# Side-chain swaps in a minibinder for a YugN-like protein

The target is a YugN-like family protein from Bacillales.

Target sequence: MKFEQFGIENKEMKFGLLETIMAHHRFVREGQWDYERAMYDMKYEKQSTGEVFYLRIPVYAIQGEIEDRQAVVRMLTPLLGKHYYPHGVEYDEEFPPEIVKDCERRLTALLETLEK

Starting binder sequence: SKKEKRKKEVDAFKKEALERFKPLIKKAEEKGGKLTEILFNFATEKFIGASANFKIKGDKAKELKKELNREKISVEEKGEDAFISIEFSKELKN

In silico complex, binder last:
């Protein structure tokens, strides 16, 4: 699913500042995806089934390259997806309400930081 | 390996969270609540969280929150029902 209502899409800032903000909000970036793009993730796991979900915030460089703290990056629309074995994340389905609620709470808090 | 150490720490946290939730689940069920899911949340390399999530009647949710005032509890109302999340988190050692 997409979280279009939180006003995160198209926010622009220095990569160094974004790294600080996302770490404060407990997102993880798993190394360099490539020089032009990065992904910030938060992982959820259901105890009952072992099913895995990701709240993902993609970003891309509009000036410079990812890893350079002086690069300028643009945020894309946050996504919630379900991980399927052995590979792949699916975004077009219904998600557990408790996960969706937690995502909304976290994105609200993130937007408050981004607006300052 | 660092991967194996983190897996052990995560497994230990899950076990601890489930043990901490047991008496809280029992209290929620005594008030007619139904456990809907236990979630683990892997926010950073240092912080890991868990929640026990319940559907319960709204008046019983208020009673439970008052009785468990030392716990981190979120309450969301939806019609006559409430959804409760009891949260536990920990900072993992490096």
């Amino acid at each position: 699913m997409k979280f279009e209502q939180f006003g995160i899409e198209n926010k622009e800032m220095k990569f160094g500042l974004l790294e600080t903000i996302m770490a404060h909000h407990r997102f993880v970036r798993e190394g360099q995806w490539d020089y032009e793009r990065a992904m910030y993730d938060m992982k959820y796991e259901k105890q009952s089934t072992g099913e895995v979900f990701y709240l993902r915030i993609p970003v891309y460089a509009i000036q410079g390259e990812i890893e350079d703290r002086q690069a300028v990056v643009r945020m894309l629309t946050p996504l919630l997806g379900k991980h399927y074995y052995p590979h792949g994340v699916e975004y077009d389905e219904e998600f557990p309400p408790e996960i969706v609620k937690d995502c909304e709470r976290r994105l609200t808090a993130l937007l408050e930081t981004l607006e300052k | 390996s660092k991967k194996e150490k983190r897996k052990k720490e995560v497994d230990a946290f899950k076990k601890e969270a489930l043990e901490r939730f047991k008496p809280l689940i029992k209290k929620a069920e005594e008030k007619g609540g139904k456990l809907t899911e236990i979630l683990f949340n892997f926010a950073t390399e240092k912080f890991i969280g868990a929640s026990a999530n319940f559907k319960i009647k709204g008046d019983k949710a208020k009673e439970l929150k008052k009785e468990l005032n030392r716990e981190k509890i979120s309450v969301e109302e939806k019609g006559e029902d409430a959804f409760i999340s009891i949260e536990f988190s920990k900072e993992l050692k490096n």

All structures and binding outcomes here are computer predictions, and none has been measured in an experiment.

## The binder's first strand and its neighbors

What does tryptophan in place of the binder's Phe40 do?

Prediction: Affinity is essentially unchanged, so the starting design remains the template, the best design so far on which each variant is built. Both residues form a backbone hydrogen bond with target Glu45 and lie against target Gln47. Tryptophan adds packing on Glu45 and a hydrogen bond to Gln47, but binder Leu18 loses touch with Gln47, perhaps offsetting these additions.

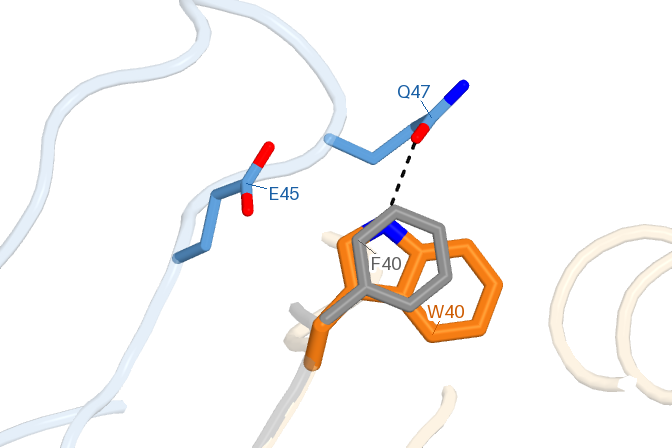
Tryptophan in place of Phe40 beside target Glu45 and Gln47, with the old side chain gray, the new one orange and target residues blue. Only one of the repeated predictions is pictured each time, with dashes for its possible hydrogen bonds; only those that persist from model to model count as bonds in the text.

How does glutamate in place of the binder's Phe42 fare?

Prediction: Computed affinity holds about level, and the template stays. Glutamate gives up the ring's packing on target Lys43 and brings a negative charge near target Glu45. The backbone hydrogen bond to Lys43 survives, suggesting that the main chain matters more here than the side chain.

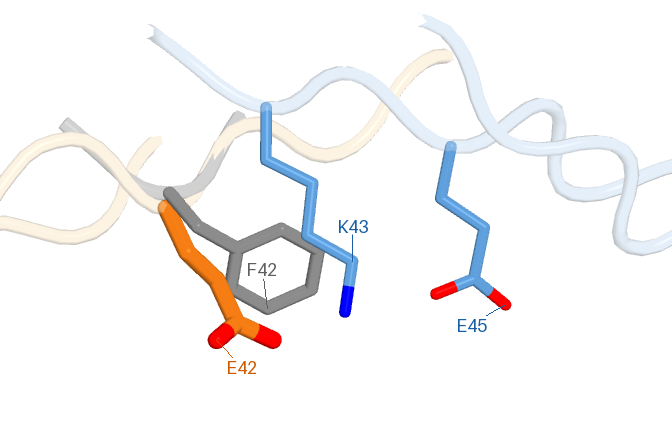
Glutamate in place of Phe42, with target Lys43 and Glu45.

What about valine in place of the binder's Phe40?

Prediction: There is no clear predicted gain or loss, and Phe40 stays. Valine, a small branched residue well suited to strands, preserves the backbone bond to target Glu45 and the packing on target Gln47, although binder Leu18 again loses its Gln47 contact. An aromatic ring appears unnecessary here.

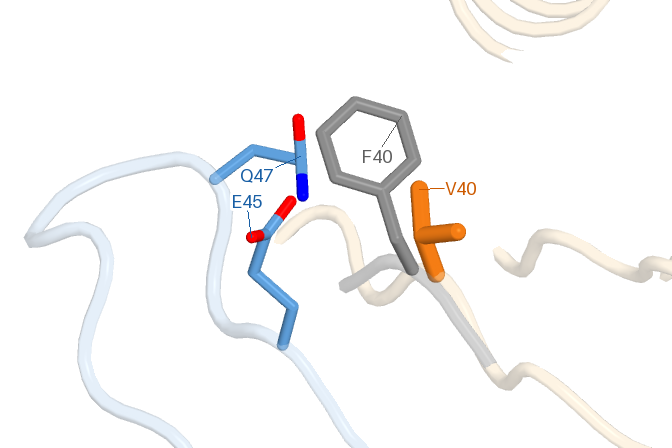
Valine in place of Phe40, with target Glu45 and Gln47.

What follows from arginine in place of the binder's Glu37?

Prediction: Predicted affinity is far lower, and the swap is dropped. In the template, Glu37 rests against target Lys46, forms a salt bridge with it and hydrogen bonds to target Ser48, including its backbone. The variant has no reliable bound arrangement to inspect, but a positive charge facing Lys46 is a plausible cause.

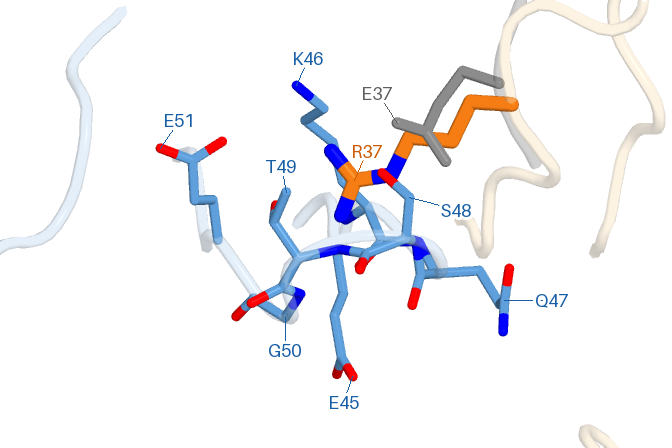
Arginine in place of Glu37, overlaid on the template's pose, with target residues Glu45 through Glu51.

How does the binder respond to leucine in place of both Lys14 and Ala43, with methionine in place of Glu76?

Prediction: The result is a large predicted loss, and the template is unchanged. Binder Lys14, in the first helix, had a salt bridge with target Glu45, and binder Glu76, in the third strand, had one with target Lys101. Ala43 touched target Arg26. Removing the charged partners may be costly, but the variant cannot be placed with confidence and no single swap can be blamed.

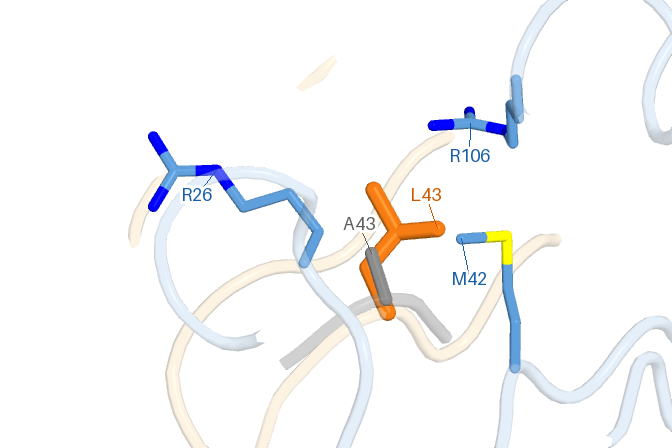
Leucine in place of Ala43, with target Arg26, Met42 and Arg106.

What happens with tyrosine in place of the binder's Ala43?

Prediction: This variant has lower predicted affinity and is set aside. Tyrosine retains alanine's contact with target Arg26 and reaches target Arg106, adding packing and a hydrogen bond. These contacts do not explain the loss, and they show that an extra hydrogen bond need not improve a design.

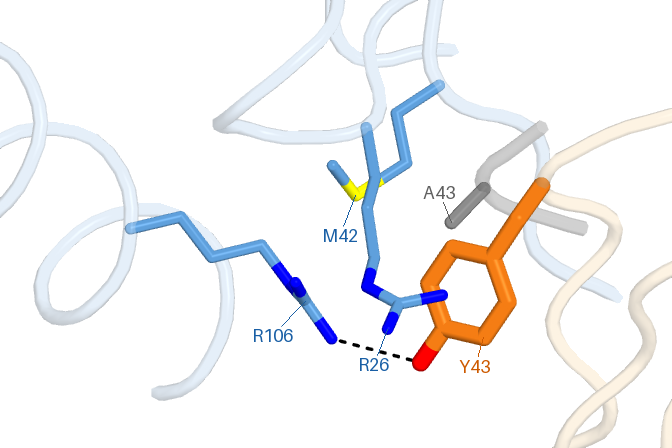
Tyrosine in place of Ala43, with target Arg26, Met42 and Arg106.

## Around the target's Arg105, Lys46 and Arg26

What does histidine in place of the binder's Ser74 bring?

Prediction: Predicted affinity is higher, and this variant becomes the template. Serine, on the third strand, has no consistent contact with the target, whereas histidine lies against the helical target residue Arg105. A flat, mostly uncharged ring can settle beside arginine without repulsion, which may account for the gain.

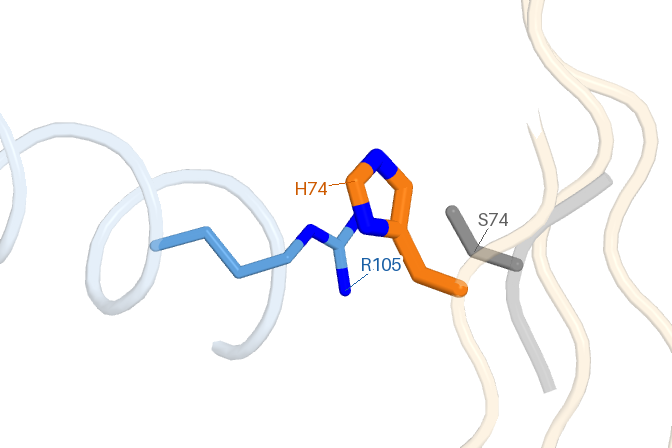
Histidine in place of Ser74, with target Arg105.

What if the binder has methionine in place of Glu37, leucine in place of Phe47 and arginine in place of His74?

Prediction: Computed affinity hardly moves, so none is adopted. Methionine loses the salt bridge to target Lys46 and the hydrogen bonds to target Ser48, but packs against target Lys46, Pro96 and Glu98. Leucine still touches target Arg26, and arginine still touches target Arg105, now with like charges close together. Nearby, binder Leu39 shifts from target Lys46 and Glu98 toward target Tyr44. The effects may offset one another, but Glu37's salt bridge is evidently dispensable in this combination.

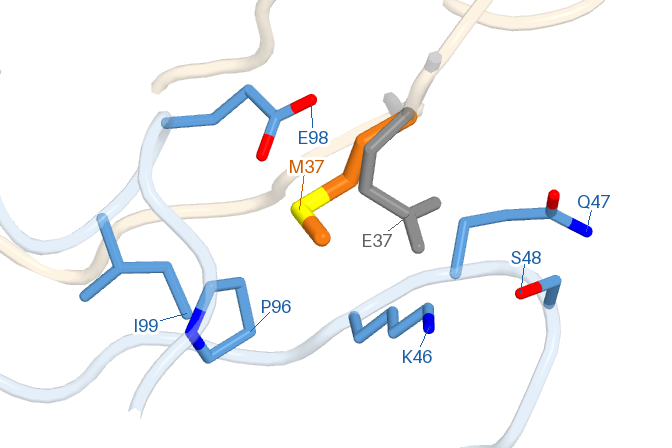
Methionine in place of Glu37, with target Lys46, Gln47, Ser48, Pro96, Glu98 and Ile99.

How does aspartate in place of the binder's Phe47 compare?

Prediction: The variant is about even with the template in predicted affinity, and Phe47 stays. On the second strand, the ring leans on target Arg26, while the shorter aspartate only grazes it and forms no salt bridge. This packing seems to contribute little.

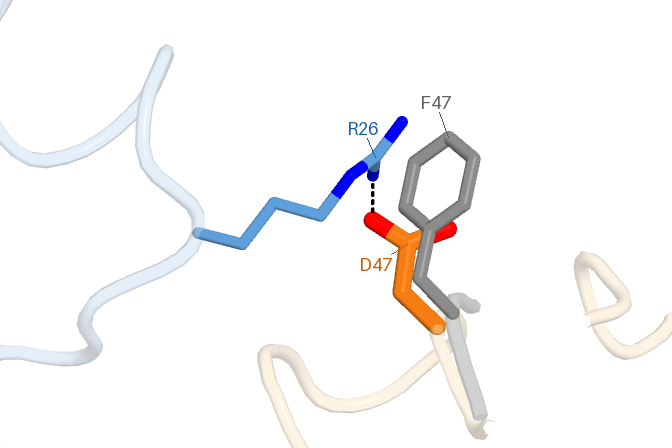
Aspartate in place of Phe47, with target Arg26.

What comes of giving the binder tyrosine in place of Glu37, asparagine in place of Leu39 and glutamate in place of Phe42?

Prediction: Predicted affinity falls sharply, and all three are discarded. No dependable complex emerges. Glutamate at 42 was tolerated alone on the starting design, so suspicion falls on the other swaps. Tyrosine removes Glu37's charge pairing with target Lys46, while polar asparagine replaces a leucine nestled against target Lys46, Glu98 and Ile99. Their effects cannot be separated.

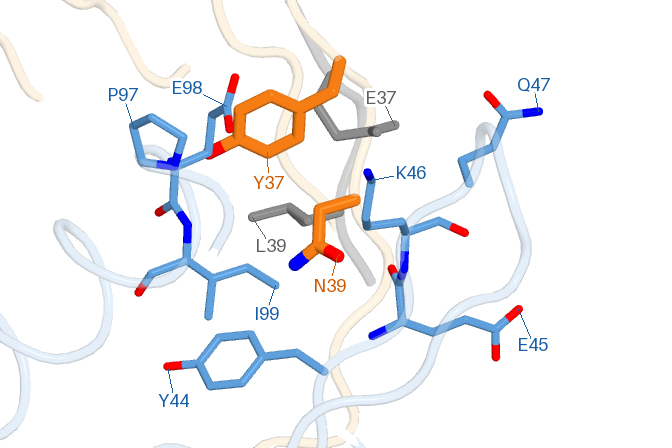
Tyrosine in place of Glu37 and asparagine in place of Leu39, overlaid on the template's pose, with target Tyr44 through Gln47 and Pro97 through Ile99.

What is the effect of tyrosine in place of Phe21, lysine in place of His74 and isoleucine in place of Lys93 in the binder?

Prediction: A large predicted loss leaves the template as it is. Positions 21 and 93 have no lasting target contact before or after. Lysine loses histidine's packing on target Arg105 and sets a positive charge beside it. Charge alone is a doubtful explanation, since the variant with a well-packed arginine there held level. Lost packing or effects on the binder's own fold may contribute.

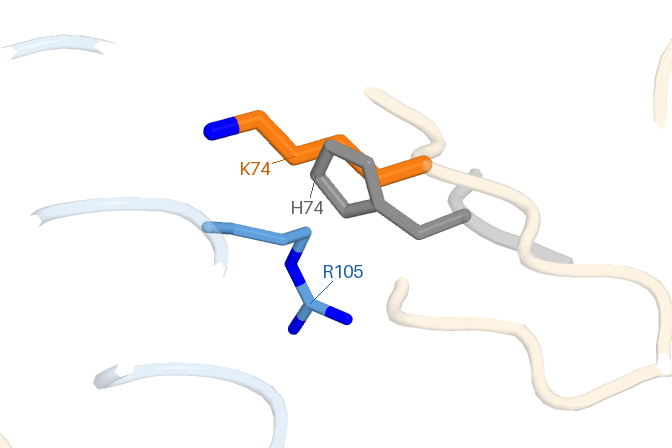
Lysine in place of His74, with target Arg105.

## The paired strands and their flanks

How does the binder fare with tyrosine in place of Ile38 and valine in place of both Phe42 and Thr44?

Prediction: Computed affinity is much lower, and the swaps are not kept. Tyrosine preserves the backbone bond and packing with target Gln47. Valine at 42 holds the backbone bond to target Lys43 but loses the packing, and position 44 still only brushes target Val28. Binder Leu18 leaves Gln47, and binder Asn41 shifts from target Tyr44 toward target Met42 and Lys43. These modest rearrangements do not readily explain so large a drop.

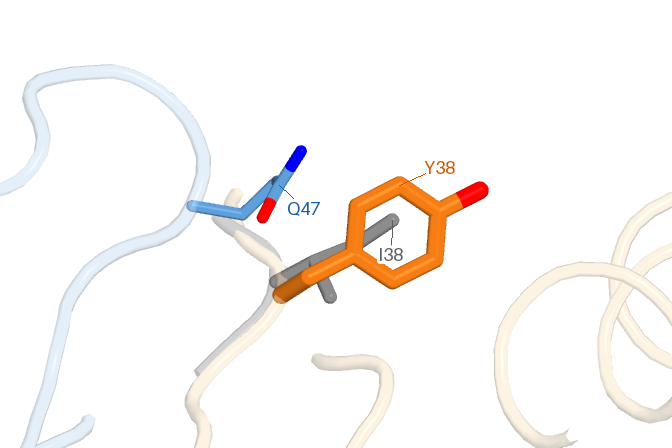
Tyrosine in place of Ile38, with target Gln47.

What does isoleucine in place of the binder's Asn41 change?

Prediction: The swap gives a predicted gain and enters the template. In the preceding template, asparagine packs against target Tyr44, while isoleucine covers both Tyr44 and target Met42. A branched hydrocarbon side chain probably suits this nonpolar patch better than an amide, and it also favors the strand conformation.

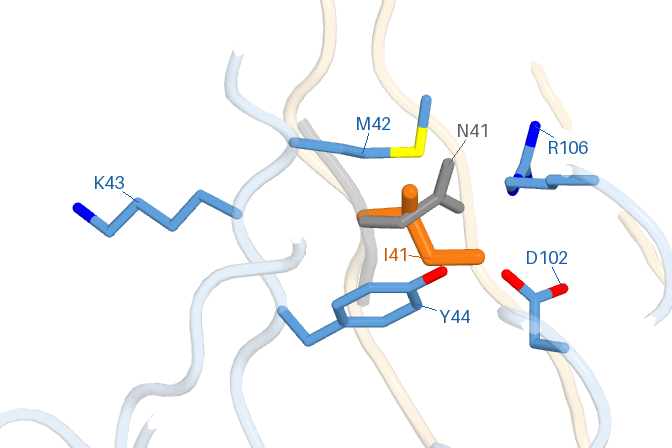
Isoleucine in place of Asn41, with target Met42, Lys43, Tyr44, Asp102 and Arg106.

What about histidine in place of Thr36, glutamate in place of His74 and aspartate in place of Phe83 in the binder?

Prediction: Together they lower predicted affinity, so the template stands. Position 36 keeps its hydrogen bond to target Glu98, and position 74 keeps its packing on target Arg105. On the fourth strand, aspartate scarcely reaches target Lys101, against which Phe83 had rested. Binder Glu87 gains a salt bridge with Arg105, but binder Glu37 now sits near the like-charged Glu98. That repulsion and the lost ring may contribute, though no swap is isolated.

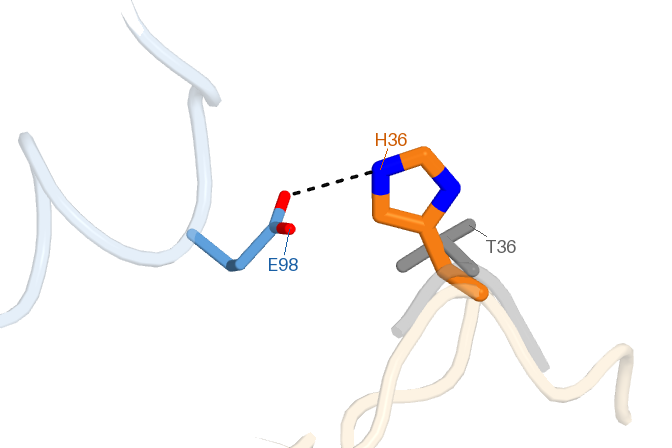
Histidine in place of Thr36, with target Glu98.

What does leucine in place of the binder's Phe40 do?

Prediction: Predicted affinity is lower, and Phe40 is retained. Leucine keeps the backbone bond to target Glu45, but its side chain packs on Glu45 instead of target Gln47. Tryptophan and valine both kept the Gln47 contact and held level, albeit on an earlier template, so that contact may matter more than size.

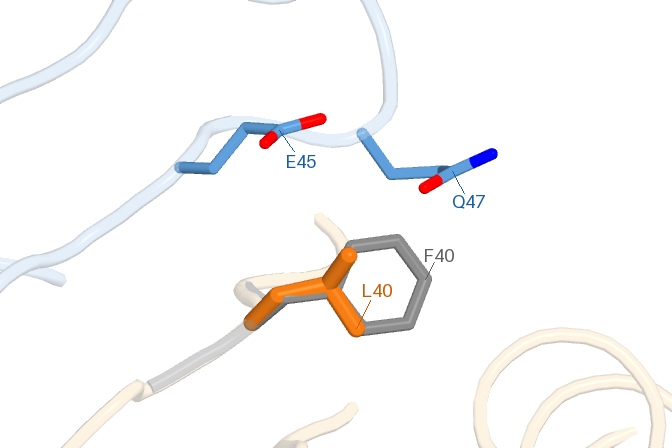
Leucine in place of Phe40, with target Glu45 and Gln47.

What happens when the binder carries asparagine in place of Leu18, glycine in place of Phe40 and aspartate in place of Phe42?

Prediction: The predicted loss is large, and nothing carries forward. Asparagine turns a glancing contact with target Gln47 into a hydrogen bond, aspartate still packs on target Lys43, and the backbone bonds at 40 and 42 persist. Glycine, however, has no side chain to cover Gln47. Removing three hydrophobic side chains together may also weaken the binder's strand and its support.

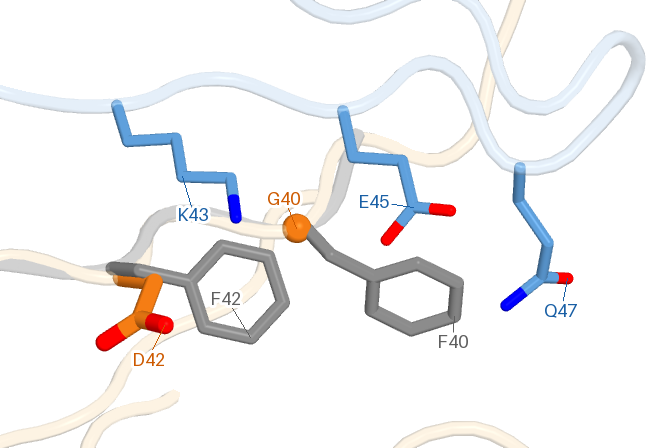
Glycine in place of Phe40 and aspartate in place of Phe42, with target Lys43, Glu45 and Gln47.

## Around the target's Met42

What results from leucine in place of both Glu9 and Ala43, with glycine in place of Thr44, in the binder?

Prediction: Computed affinity rises, and all three swaps join the template. Position 9, in the first helix, stays clear of the target. Leucine at 43 keeps the contact with target Arg26 and extends to target Met42. In the following loop, glycine trades threonine's packing on target Arg26 and Val28 for a backbone hydrogen bond with Arg26, perhaps helped by its flexibility. The credit belongs to the set, especially since leucine at 43 also appeared in a variant with a large predicted loss.

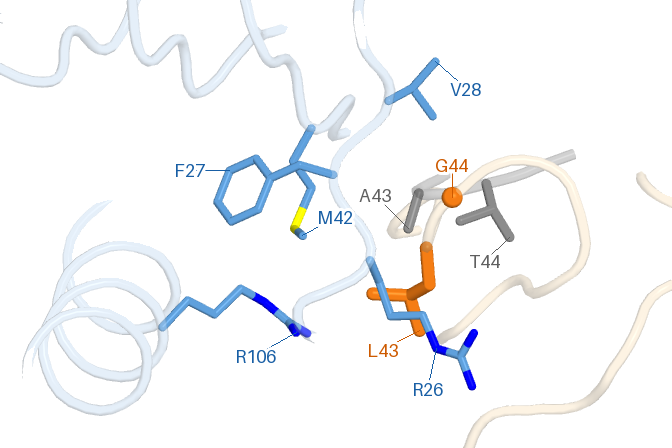
Leucine in place of Ala43 and glycine in place of Thr44, with target Arg26, Phe27, Val28, Met42 and Arg106.

How does aspartate in place of the binder's Ile41 fare?

Prediction: Predicted affinity is far lower, and Ile41 stays. Aspartate still touches target Tyr44 and gains a salt bridge with target Arg106, but loses target Met42. Binder Gly44's backbone bond to target Arg26 disappears, as does binder Leu18's packing on target Gln47. The salt bridge probably cannot repay the cost of putting a charge on this nonpolar patch.

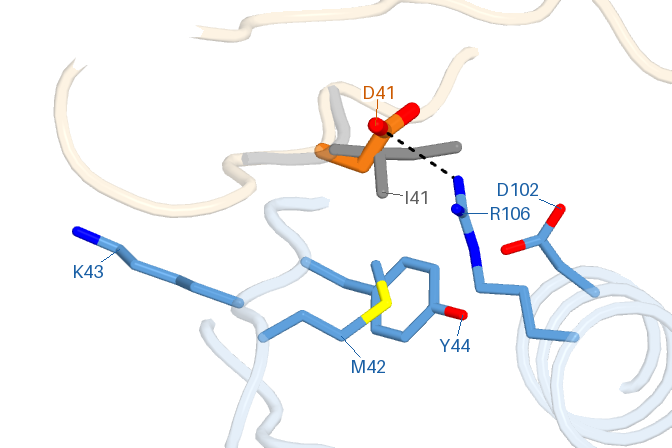
Aspartate in place of Ile41, with target Met42, Lys43, Tyr44, Asp102 and Arg106.

## What this target wants from a binder

The best design carries Leu9, Ile41, Leu43, Gly44 and His74. Its predicted affinity is far higher than the starting design's, and its interface is modelled with confidence.

Final binder sequence: SKKEKRKKLVDAFKKEALERFKPLIKKAEEKGGKLTEILFIFLGEKFIGASANFKIKGDKAKELKKELNREKIHVEEKGEDAFISIEFSKELKN

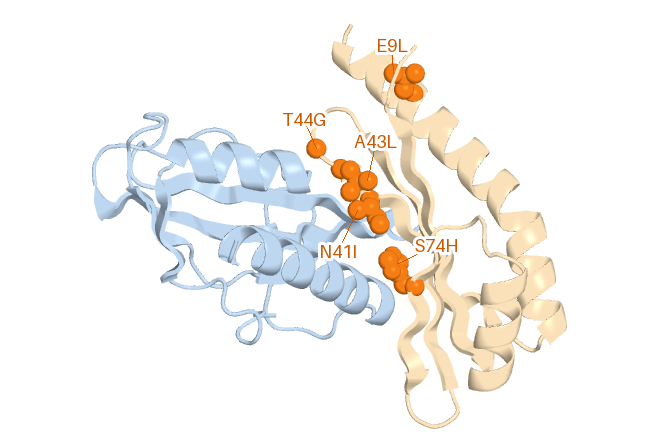
The final complex, with the target pale blue, the binder pale orange and side chains that differ from the start as orange spheres.

The predictions favor a paired strand, with the backbones of binder positions 38, 40 and 42 bonded to target Gln47, Glu45 and Lys43. Along it, they favor branched, nonpolar isoleucine at binder position 41, over target Met42 and Tyr44, and a side chain at 40 that reaches Gln47. Binder Leu43 and Gly44, supported only as a set with Leu9, extend the interface toward target Arg26. A histidine ring at binder position 74 suits target Arg105.

Binder Lys14, Leu39 and Glu76 are prudent to keep, though they were changed only in groups. Binder position 37 accepts glutamate, or methionine in one combination, while 42 and 47 tolerate an acidic side chain.

The predictions argue against arginine at binder position 37, leucine at 40, aspartate at 41 and tyrosine at 43. Above all, they disfavor giving up nonpolar packing on target Met42 for a salt bridge to its neighbor Arg106.